The target is a DUF3284 domain-containing protein from Streptococcus.

Target sequence: MIENTVLSYSKQIDCPVEVIYQEVIEETLQFFKYYDNHITQLQEQMTIKKPFFTKTTKERVWGKTTVIEMKENHSLKLSSSYAGGNILQCFLFETVNGKTKIEYQEANSFTDKSKQVNFFIVSLLYRFVFKYKAAKRLKYIATKVA

Starting binder sequence: SFTKKDFIKEAKKVLLKYLKKQEAKNPNGSQAREVIKSLLQELAEAFENADNEDEALERAEEVLFSFAQ

Predicted complex (target, then binder):
């Protein structure tokens, strides 16, 4: 098991935490419903299957995403498994001076230790992809709740 | 504001700096060079096939994840 690198990005939004948390839950619910339209409400241990494309196969490879933690107004954590590894996504919420601080984290792990050189090289670049993606996601949330 | 061309430019810069350090430490750094060349080719190809910035970043993430496994 290759050790994860945890990447984190945070933003403060002038909005009550309850409103922001529900927006994140609603967006996540819509994502889950896209893959399983019988889902009406998120809950811990709920799992969906979704496609993951890899360059090497040129075929759709199926992964799964599981809600591993939901603590109202405090956290939402998702784990996505694929043949080559796992991605842990965490949304963390905190009230700071009357405003809400959202922290978005990703941690990746890979099962093939023979590719540690590849993992290290990739980690040098992944932080840029992560930062752009996280900033855009949190900006969108801020726009929605304004 | 962040374009596909900007990402490839920054990726080359970061990877070439890393490669220079690795070759200084270890003269048989040819493995790192081959890995970096392959990764840059795959990222460029993924970006060429993307229709917009969001798709380009999604494809780049998939390339990075796949490459690291």
């Amino acid at each position: 098991m290759i050790e994860n690198t945890v990447l984190s990005y945070s933003k403060q939004i002038d909005c009550p935490v309850e409103v922001i948390y529900q927006e994140v839950i609603e967006e996540t619910l819509q994502f889950f419903k896209y893959y399983d339209n019988h889902i009406t409400q998120l809950q811990e241990q709920m799992t969906i299957k979704k496609p993951f494309f890899t360059k090497t196969t040129k075929e759709r490879v199926w992964g799964k995403t599981t809600v591993i933690e939901m603590k109202e107004n405090h956290s939402l954590k998702l784990s996505s498994s694929y043949a080559g590894g796992n991605i842990l996504q965490c949304f963390l919420f905190e009230t700071v001076n009357g405003k809400t601080k959202i922290e978005y984290q990703e941690a990746n792990s890979f099962t093939d230790k023979s590719k540690q050189v590849n993992f290290f090289i990739v980690s040098l670049l992944y932080r840029f992809v992560f930062k752009y993606k996280a900033a855009k996601r949190l900006k969108y949330i801020a726009t929605k709740v304004a | 504001s962040f374009t596909k061309k900007d990402f490839i430019k920054e990726a080359k810069k970061v990877l070439l700096k890393y490669l220079k350090k690795q070759e200084a430490k270890n003269p048989n750094g040819s493995q790192a060079r081959e890995v970096i060349k392959s990764l840059l080719q795959e990222l460029a190809e993924a970006f060429e096939n993307a229709d917009n910035e969001d798709e380009a970043l999604e494809r780049a993430e998939e390339v990075l994840f796949s490459f690291a496994q």

Every structure and outcome here is a computational prediction, and none comes from an experiment.

## Mutant 1

In which direction does V35K+Q69N move predicted binding, relative to the starting design?

Result: Upward, and this becomes the best design so far. In the binder's second helix, V35 packs against target I121, whereas the longer, polar K35 hydrogen-bonds to target N118. At the binder's C-terminus, N69 keeps the backbone hydrogen bond to target K115 but loses the contact with G84. The new hydrogen bond may help, though neither replacement is tested alone.

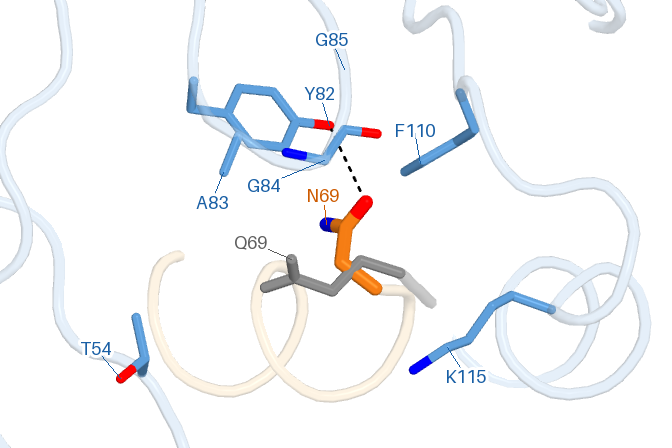
Q69N near target G84, F110 and K115, with the old side chain gray, the new one orange and target residues blue. Only one of the repeated predictions is pictured each time, with dashes for its possible hydrogen bonds; some don't hold up in repeat predictions, and the text doesn't count them.

## Mutant 2

Does Y18H+E42D give better predicted affinity than the best design so far?

Result: No, poorer affinity. Y18, in the binder's first helix, lies against target F120, I121 and L124, while binder E42 has no stable contact. The mutant cannot be placed reliably on the target. Histidine, smaller and more polar than tyrosine, probably covers that hydrophobic patch less well.

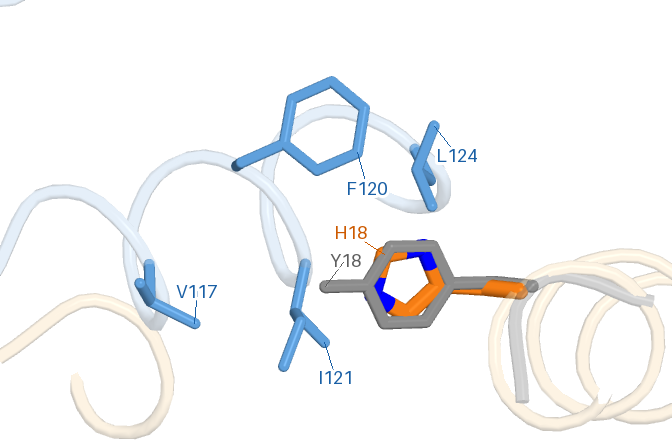
Y18H laid onto the earlier design's pose, near target F120, I121 and L124.

## Mutant 3

Is E61L+F65R predicted to hurt binding?

Result: No, binding is essentially unchanged, and the pair is not kept. In the binder's third helix, E61 forms a salt bridge with target K133 and a hydrogen bond with Y126, and F65 rests on target F52 and Y82. The mutant adopts another pose, in which neither new residue holds a lasting contact. The tie therefore says little about their fit in the original pose.

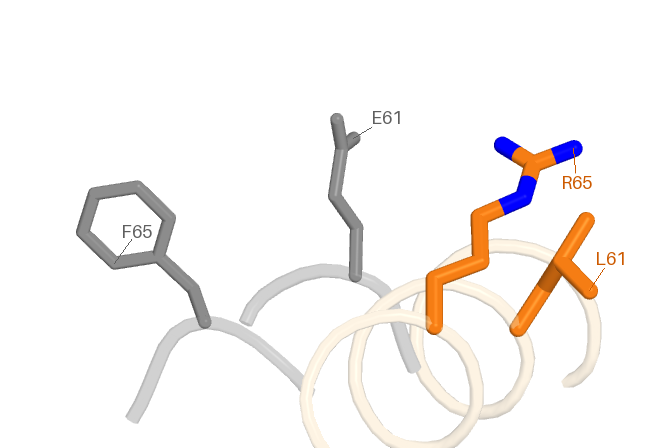
E61L+F65R, with the old binder laid onto the new pose and no target residue near enough to draw.

## Mutant 4

What is the net effect of E42Y+F67Y on predicted binding?

Result: A net loss, with no dependable pose. Near the end of the binder's third helix, F67 packs against target N118, I121 and V122. Tyrosine adds a hydroxyl that may be hard to accommodate there, although the bulky new ring at binder position 42 could also be responsible.

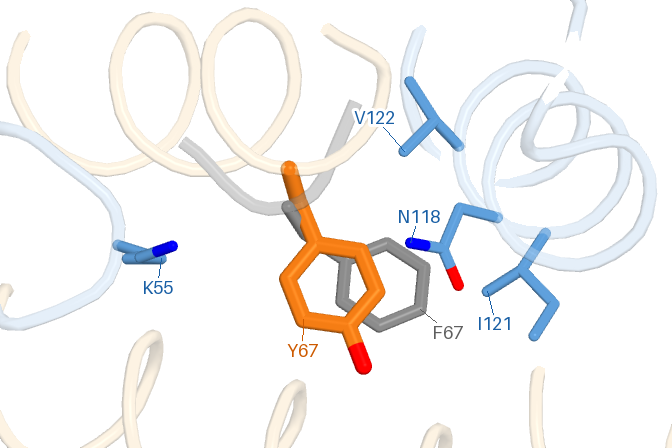
F67Y near target N118, I121 and V122.

## Mutant 5

Which way does predicted binding go with A11K+S66T?

Result: Downward, and the binder's placement becomes uncertain. A11, in its first helix, sits against target L125, while its S66 only grazes target K55. The likelier cause is a long, charged lysine pushed into a hydrophobic spot that alanine fits.

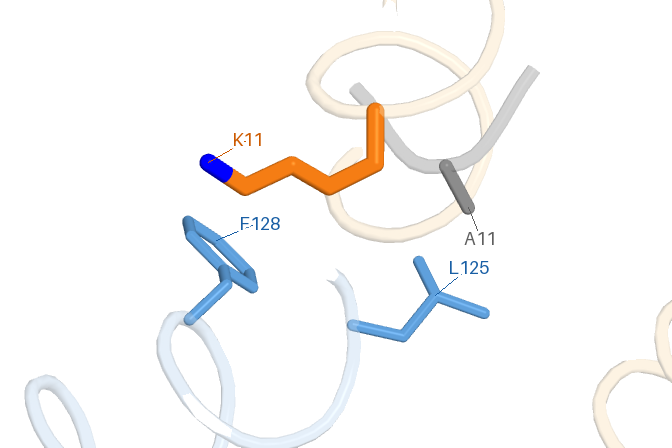
A11K near target L125 and F128.

## Mutant 6

Is F7Y+V14I+K35R expected to bind more tightly than the best design so far?

Result: No, less tightly. In the binder's first helix, F7 contacts target F128 and V129, and V14 contacts target L124, L125 and F128. Binder K35 hydrogen-bonds to target N118. All the replacements are conservative but add bulk, and without a trustworthy pose the loss cannot be assigned to any one.

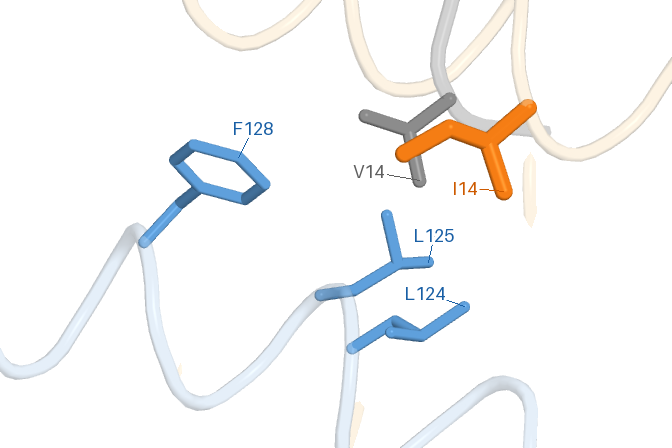
V14I near target L124, L125 and F128.

## Mutant 7

Does L15I weaken modelled binding?

Result: Yes, it does. In the first helix, I15 keeps leucine's contact with target L125 and adds I121, and binder F65 gains target N108. However, binder Y18 loses target L124, and binder K35 loses its hydrogen bond to target N118. Isoleucine branches closer to the backbone, which may shift how the helices sit.

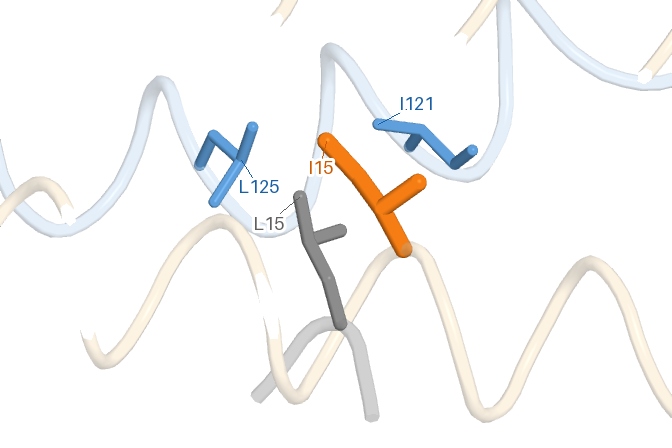
L15I near target I121 and L125.

## Mutant 8

What does L57W do to predicted binding overall?

Result: It brings a net gain and becomes the best design so far. In the third helix, L57 touches only target Y132, while W57 spans V129 and Y132. The broad indole ring probably buries more hydrophobic surface, outweighing the contacts lost between binder F2 and target Y132 and between binder V14 and target F128.

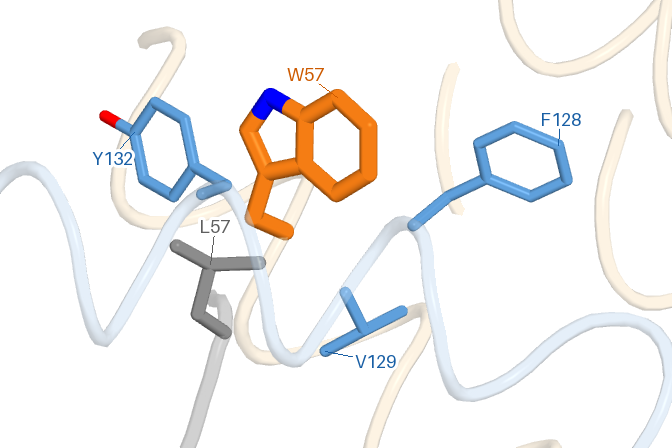
L57W near target F128, V129 and Y132.

## Mutant 9

In which direction does Y18F+L39I+A68I shift predicted binding?

Result: In neither, and the replacements are not kept. Binder F18 retains tyrosine's contacts with target F120, I121 and L124, suggesting that the ring matters more than the hydroxyl. In the second helix, I39 settles against target I121, which leucine only brushes. In the third, I68 adds target F110 and N118 to alanine's F119 and V122. Binder V14 meanwhile loses target L125, perhaps offsetting the extra packing.

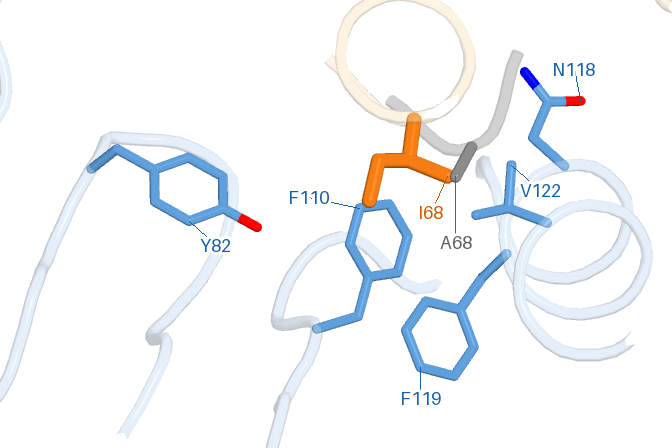
A68I near target F110, N118, F119 and V122.

## Mutant 10

Does L15Q+K35M+L64I improve on the predicted affinity of the best design so far?

Result: No, affinity is far poorer, and no reliable pose emerges. Binder L15 and L64, the latter in the third helix, both press on target L125, and L64 also meets V122 and Y126. Making one polar and reshaping the other plausibly disrupts this hydrophobic center. M35 also cannot make lysine's hydrogen bond to target N118.

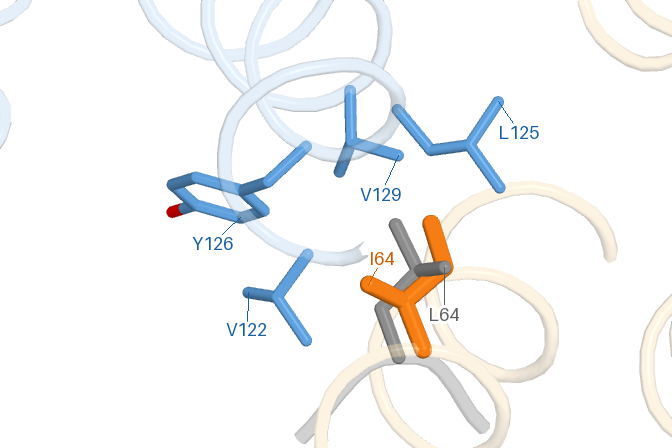
L64I near target V122, L125 and Y126.

## Mutant 11

Is F67I expected to hurt binding?

Result: Yes, it hurts. Binder I67 keeps the backbone hydrogen bond to target N118 and the contact with V122, but gives up phenylalanine's packing on N118 and I121. Binder K35 also stops packing on target N118, and binder F65 trades target Y82 for Y126. In this setting, the smaller side chain seems to cover too little.

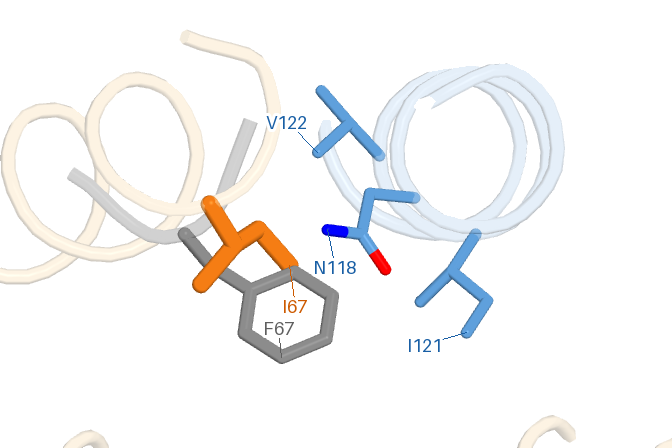
F67I near target N118, I121 and V122.

## Mutant 12

What is the net effect on modelled binding of K4A+V14I+F67I?

Result: A net gain, making this the best design so far. Position 4, in the binder's first helix, has no stable target contact before or after. I14 adds target F128 to valine's L124 and L125. I67 packs on target N118 and V122, without phenylalanine's I121 contact or backbone hydrogen bond. Since F67I alone is unfavorable, the gain depends on one or both companions, perhaps through the longer reach of I14. V14I also appears in unfavorable mutant 6, so context matters.

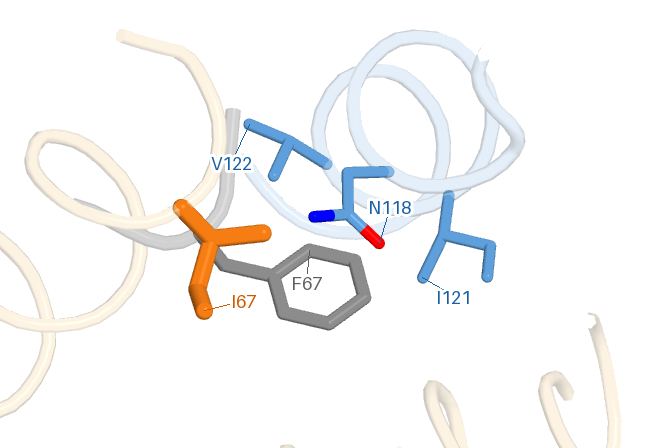
F67I beside target N118, I121 and V122.

## Mutant 13

Which way does E61D+L64F move predicted binding?

Result: Downward. Binder D61 preserves the salt bridge to target K133, and F64 adds target V129 to leucine's contacts. Yet binder W57, I67 and A68 lose their packing on target F128, N118 and V122, respectively. The larger ring may prop the third helix away from the target.

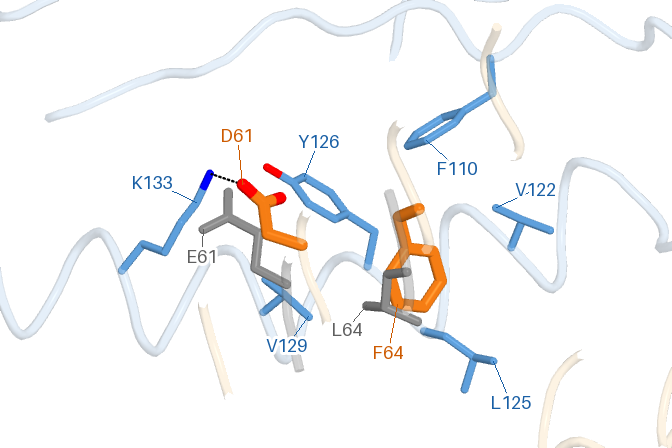
E61D+L64F near target V122, L125, Y126, V129 and K133.

## Mutant 14

Does F2Y+N69D give better predicted affinity than the best design so far?

Result: No, poorer affinity. Near the binder's N-terminus, Y2 contacts target F128 as F2 does. N69 only skims target Y82 and G84, while D69 hydrogen-bonds to target T56 and, through the backbone, K115. However, binder L64 loses target V122, and binder F65 exchanges target F52 and Y82 for Y126. The new polar bonds apparently fail to repay the lost packing.

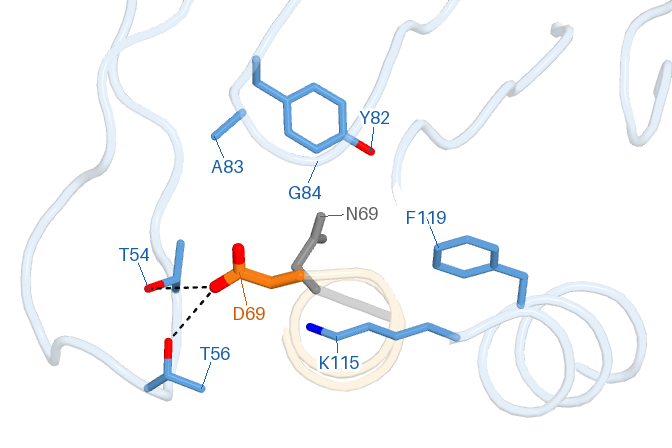
N69D near target T56, Y82, G84 and K115.

## Mutant 15

Does E61D+F65M harm computed binding?

Result: No, it stays about level, and the pair is not kept. Binder D61 again holds the salt bridge to target K133. Flexible, hydrophobic M65 leaves target F52 and Y82 for Y126, while binder L64 shifts from target V122 to V129. Aspartate seems tolerable here, pointing to L64F as the likelier problem in mutant 13.

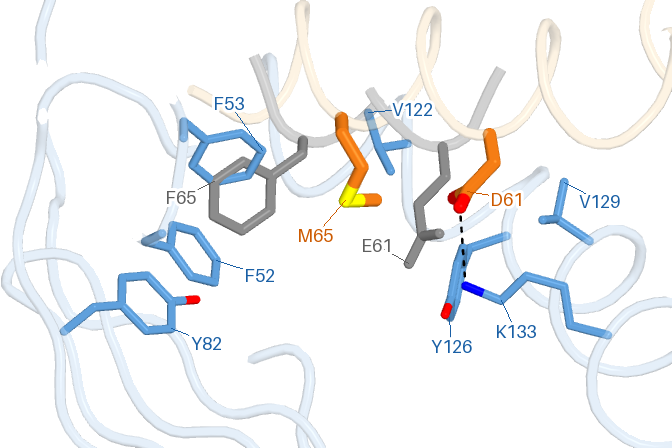
E61D+F65M near target F52, Y82, Y126 and K133.

## Mutant 16

What net change in predicted binding follows from E61L+A68G+N69D?

Result: A large net loss, with no credible pose. Binder L61 cannot form the salt bridge to target K133. G68 removes the methyl group resting on target F119 and V122, and may loosen the helix end beside the newly charged D69. E61L is also part of the tie in mutant 3, so it cannot simply take the blame.

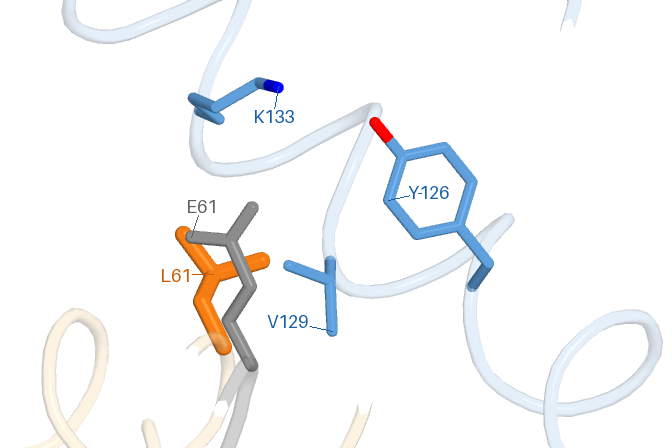
E61L near target Y126, V129 and K133.

## Mutant 17

In which direction does E62F+L64N take predicted binding?

Result: Sharply downward, leaving the pose unresolved. Binder E62, in the third helix, has no persistent contact, whereas L64 nestles among target V122, L125 and Y126. Polar asparagine is probably a poor match there, though F62 may contribute to the loss.

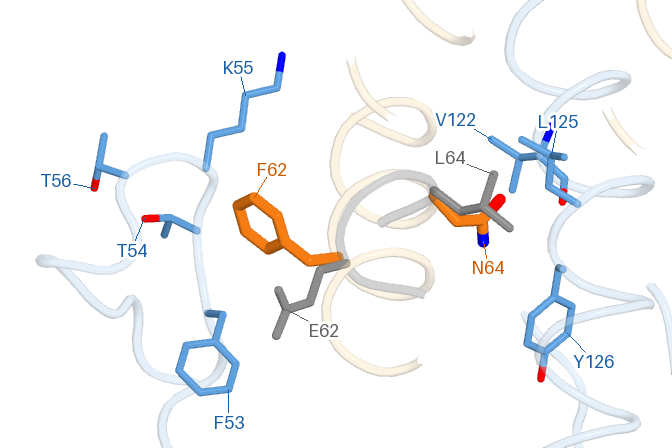
E62F+L64N near target F53, K55, V122, L125 and Y126.

## Mutant 18

Is E10L+L15K+Y18H predicted to have better affinity than the best design so far?

Result: No, far poorer affinity, and the binder has no convincing placement. In its first helix, E10 lacks a stable contact, L15 lies on target L125, and Y18 covers target F120 and I121. Putting a charge and a polar ring against this hydrophobic surface is the probable cause.

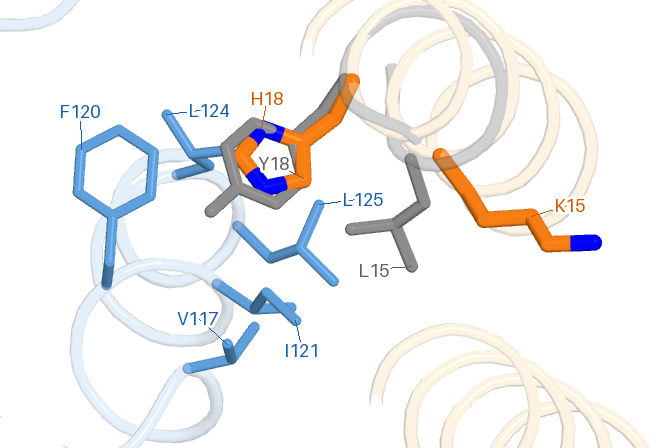
L15K and Y18H laid onto the earlier design's pose, near target F120, I121 and L125.

## Mutant 19

Is K35L+E55D predicted to hurt binding?

Result: No, it helps, and both replacements are kept. Binder K35 by now touches only target N118, while L35 packs against V117, N118 and I121, a largely nonpolar patch suited to leucine. In the third helix, E55 has no lasting contact, but D55 forms a salt bridge with target K55. Binder E58 and R59 also reach that target loop, although binder F65 leaves target F52 and Y82. Either replacement could supply the gain.

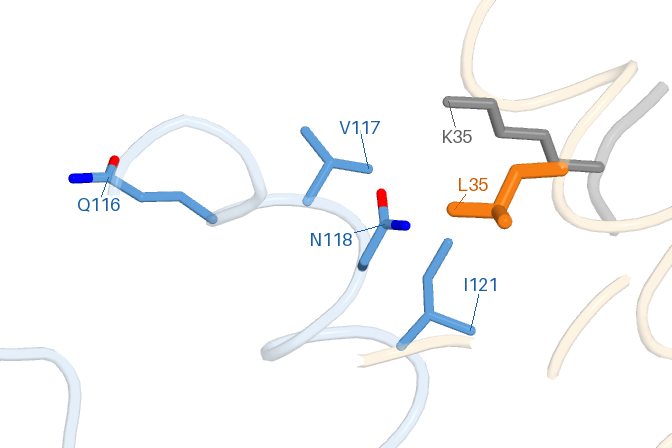
K35L near target V117, N118 and I121.

## What the predictions favor

Mutant 19 is the best design overall, carrying K4A+V14I+K35L+E55D+L57W+F67I+Q69N. It has a confidently modelled interface and is predicted to bind far better than the start.

Final binder sequence: SFTAKDFIKEAKKILLKYLKKQEAKNPNGSQARELIKSLLQELAEAFENADNEDDAWERAEEVLFSIAN

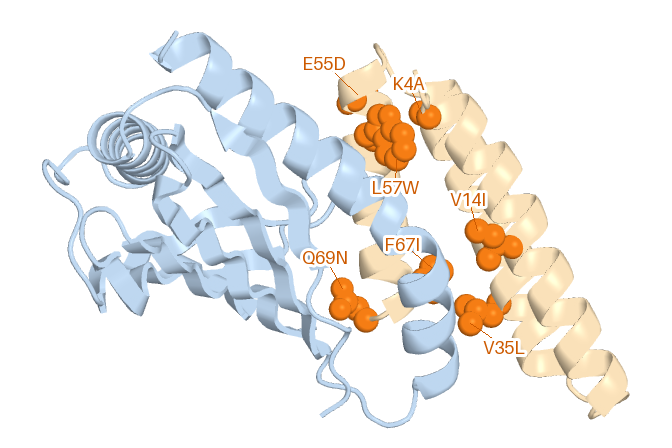
The final complex, with the target pale blue, the binder pale orange and side chains that differ from the start as orange spheres.

The predictions favor hydrophobic coverage of the target helix from V117 to Y132. On the binder, that means F7, a small A11, I14, L15 and L64 around target L125, an aromatic ring at 18, leucine at 35 and tryptophan at 57. Binder F65, I67 and A68 extend the packing toward target F110 and V122, with position 65 apparently more tolerant of change.

At the edges, the modelled interface pairs binder D54, D55 and E61 with target K136, K55 and K133, respectively, while binder E62 hydrogen-bonds to the target loop from T54 to T56.

The predictions argue against polar or charged residues at binder positions 11, 15 and 64, histidine at 18, glycine at 68, and reshaping the leucines at 15 and 64. Most of these warnings come from combined replacements and remain inferences. A new contact is worth little if neighboring residues lose theirs.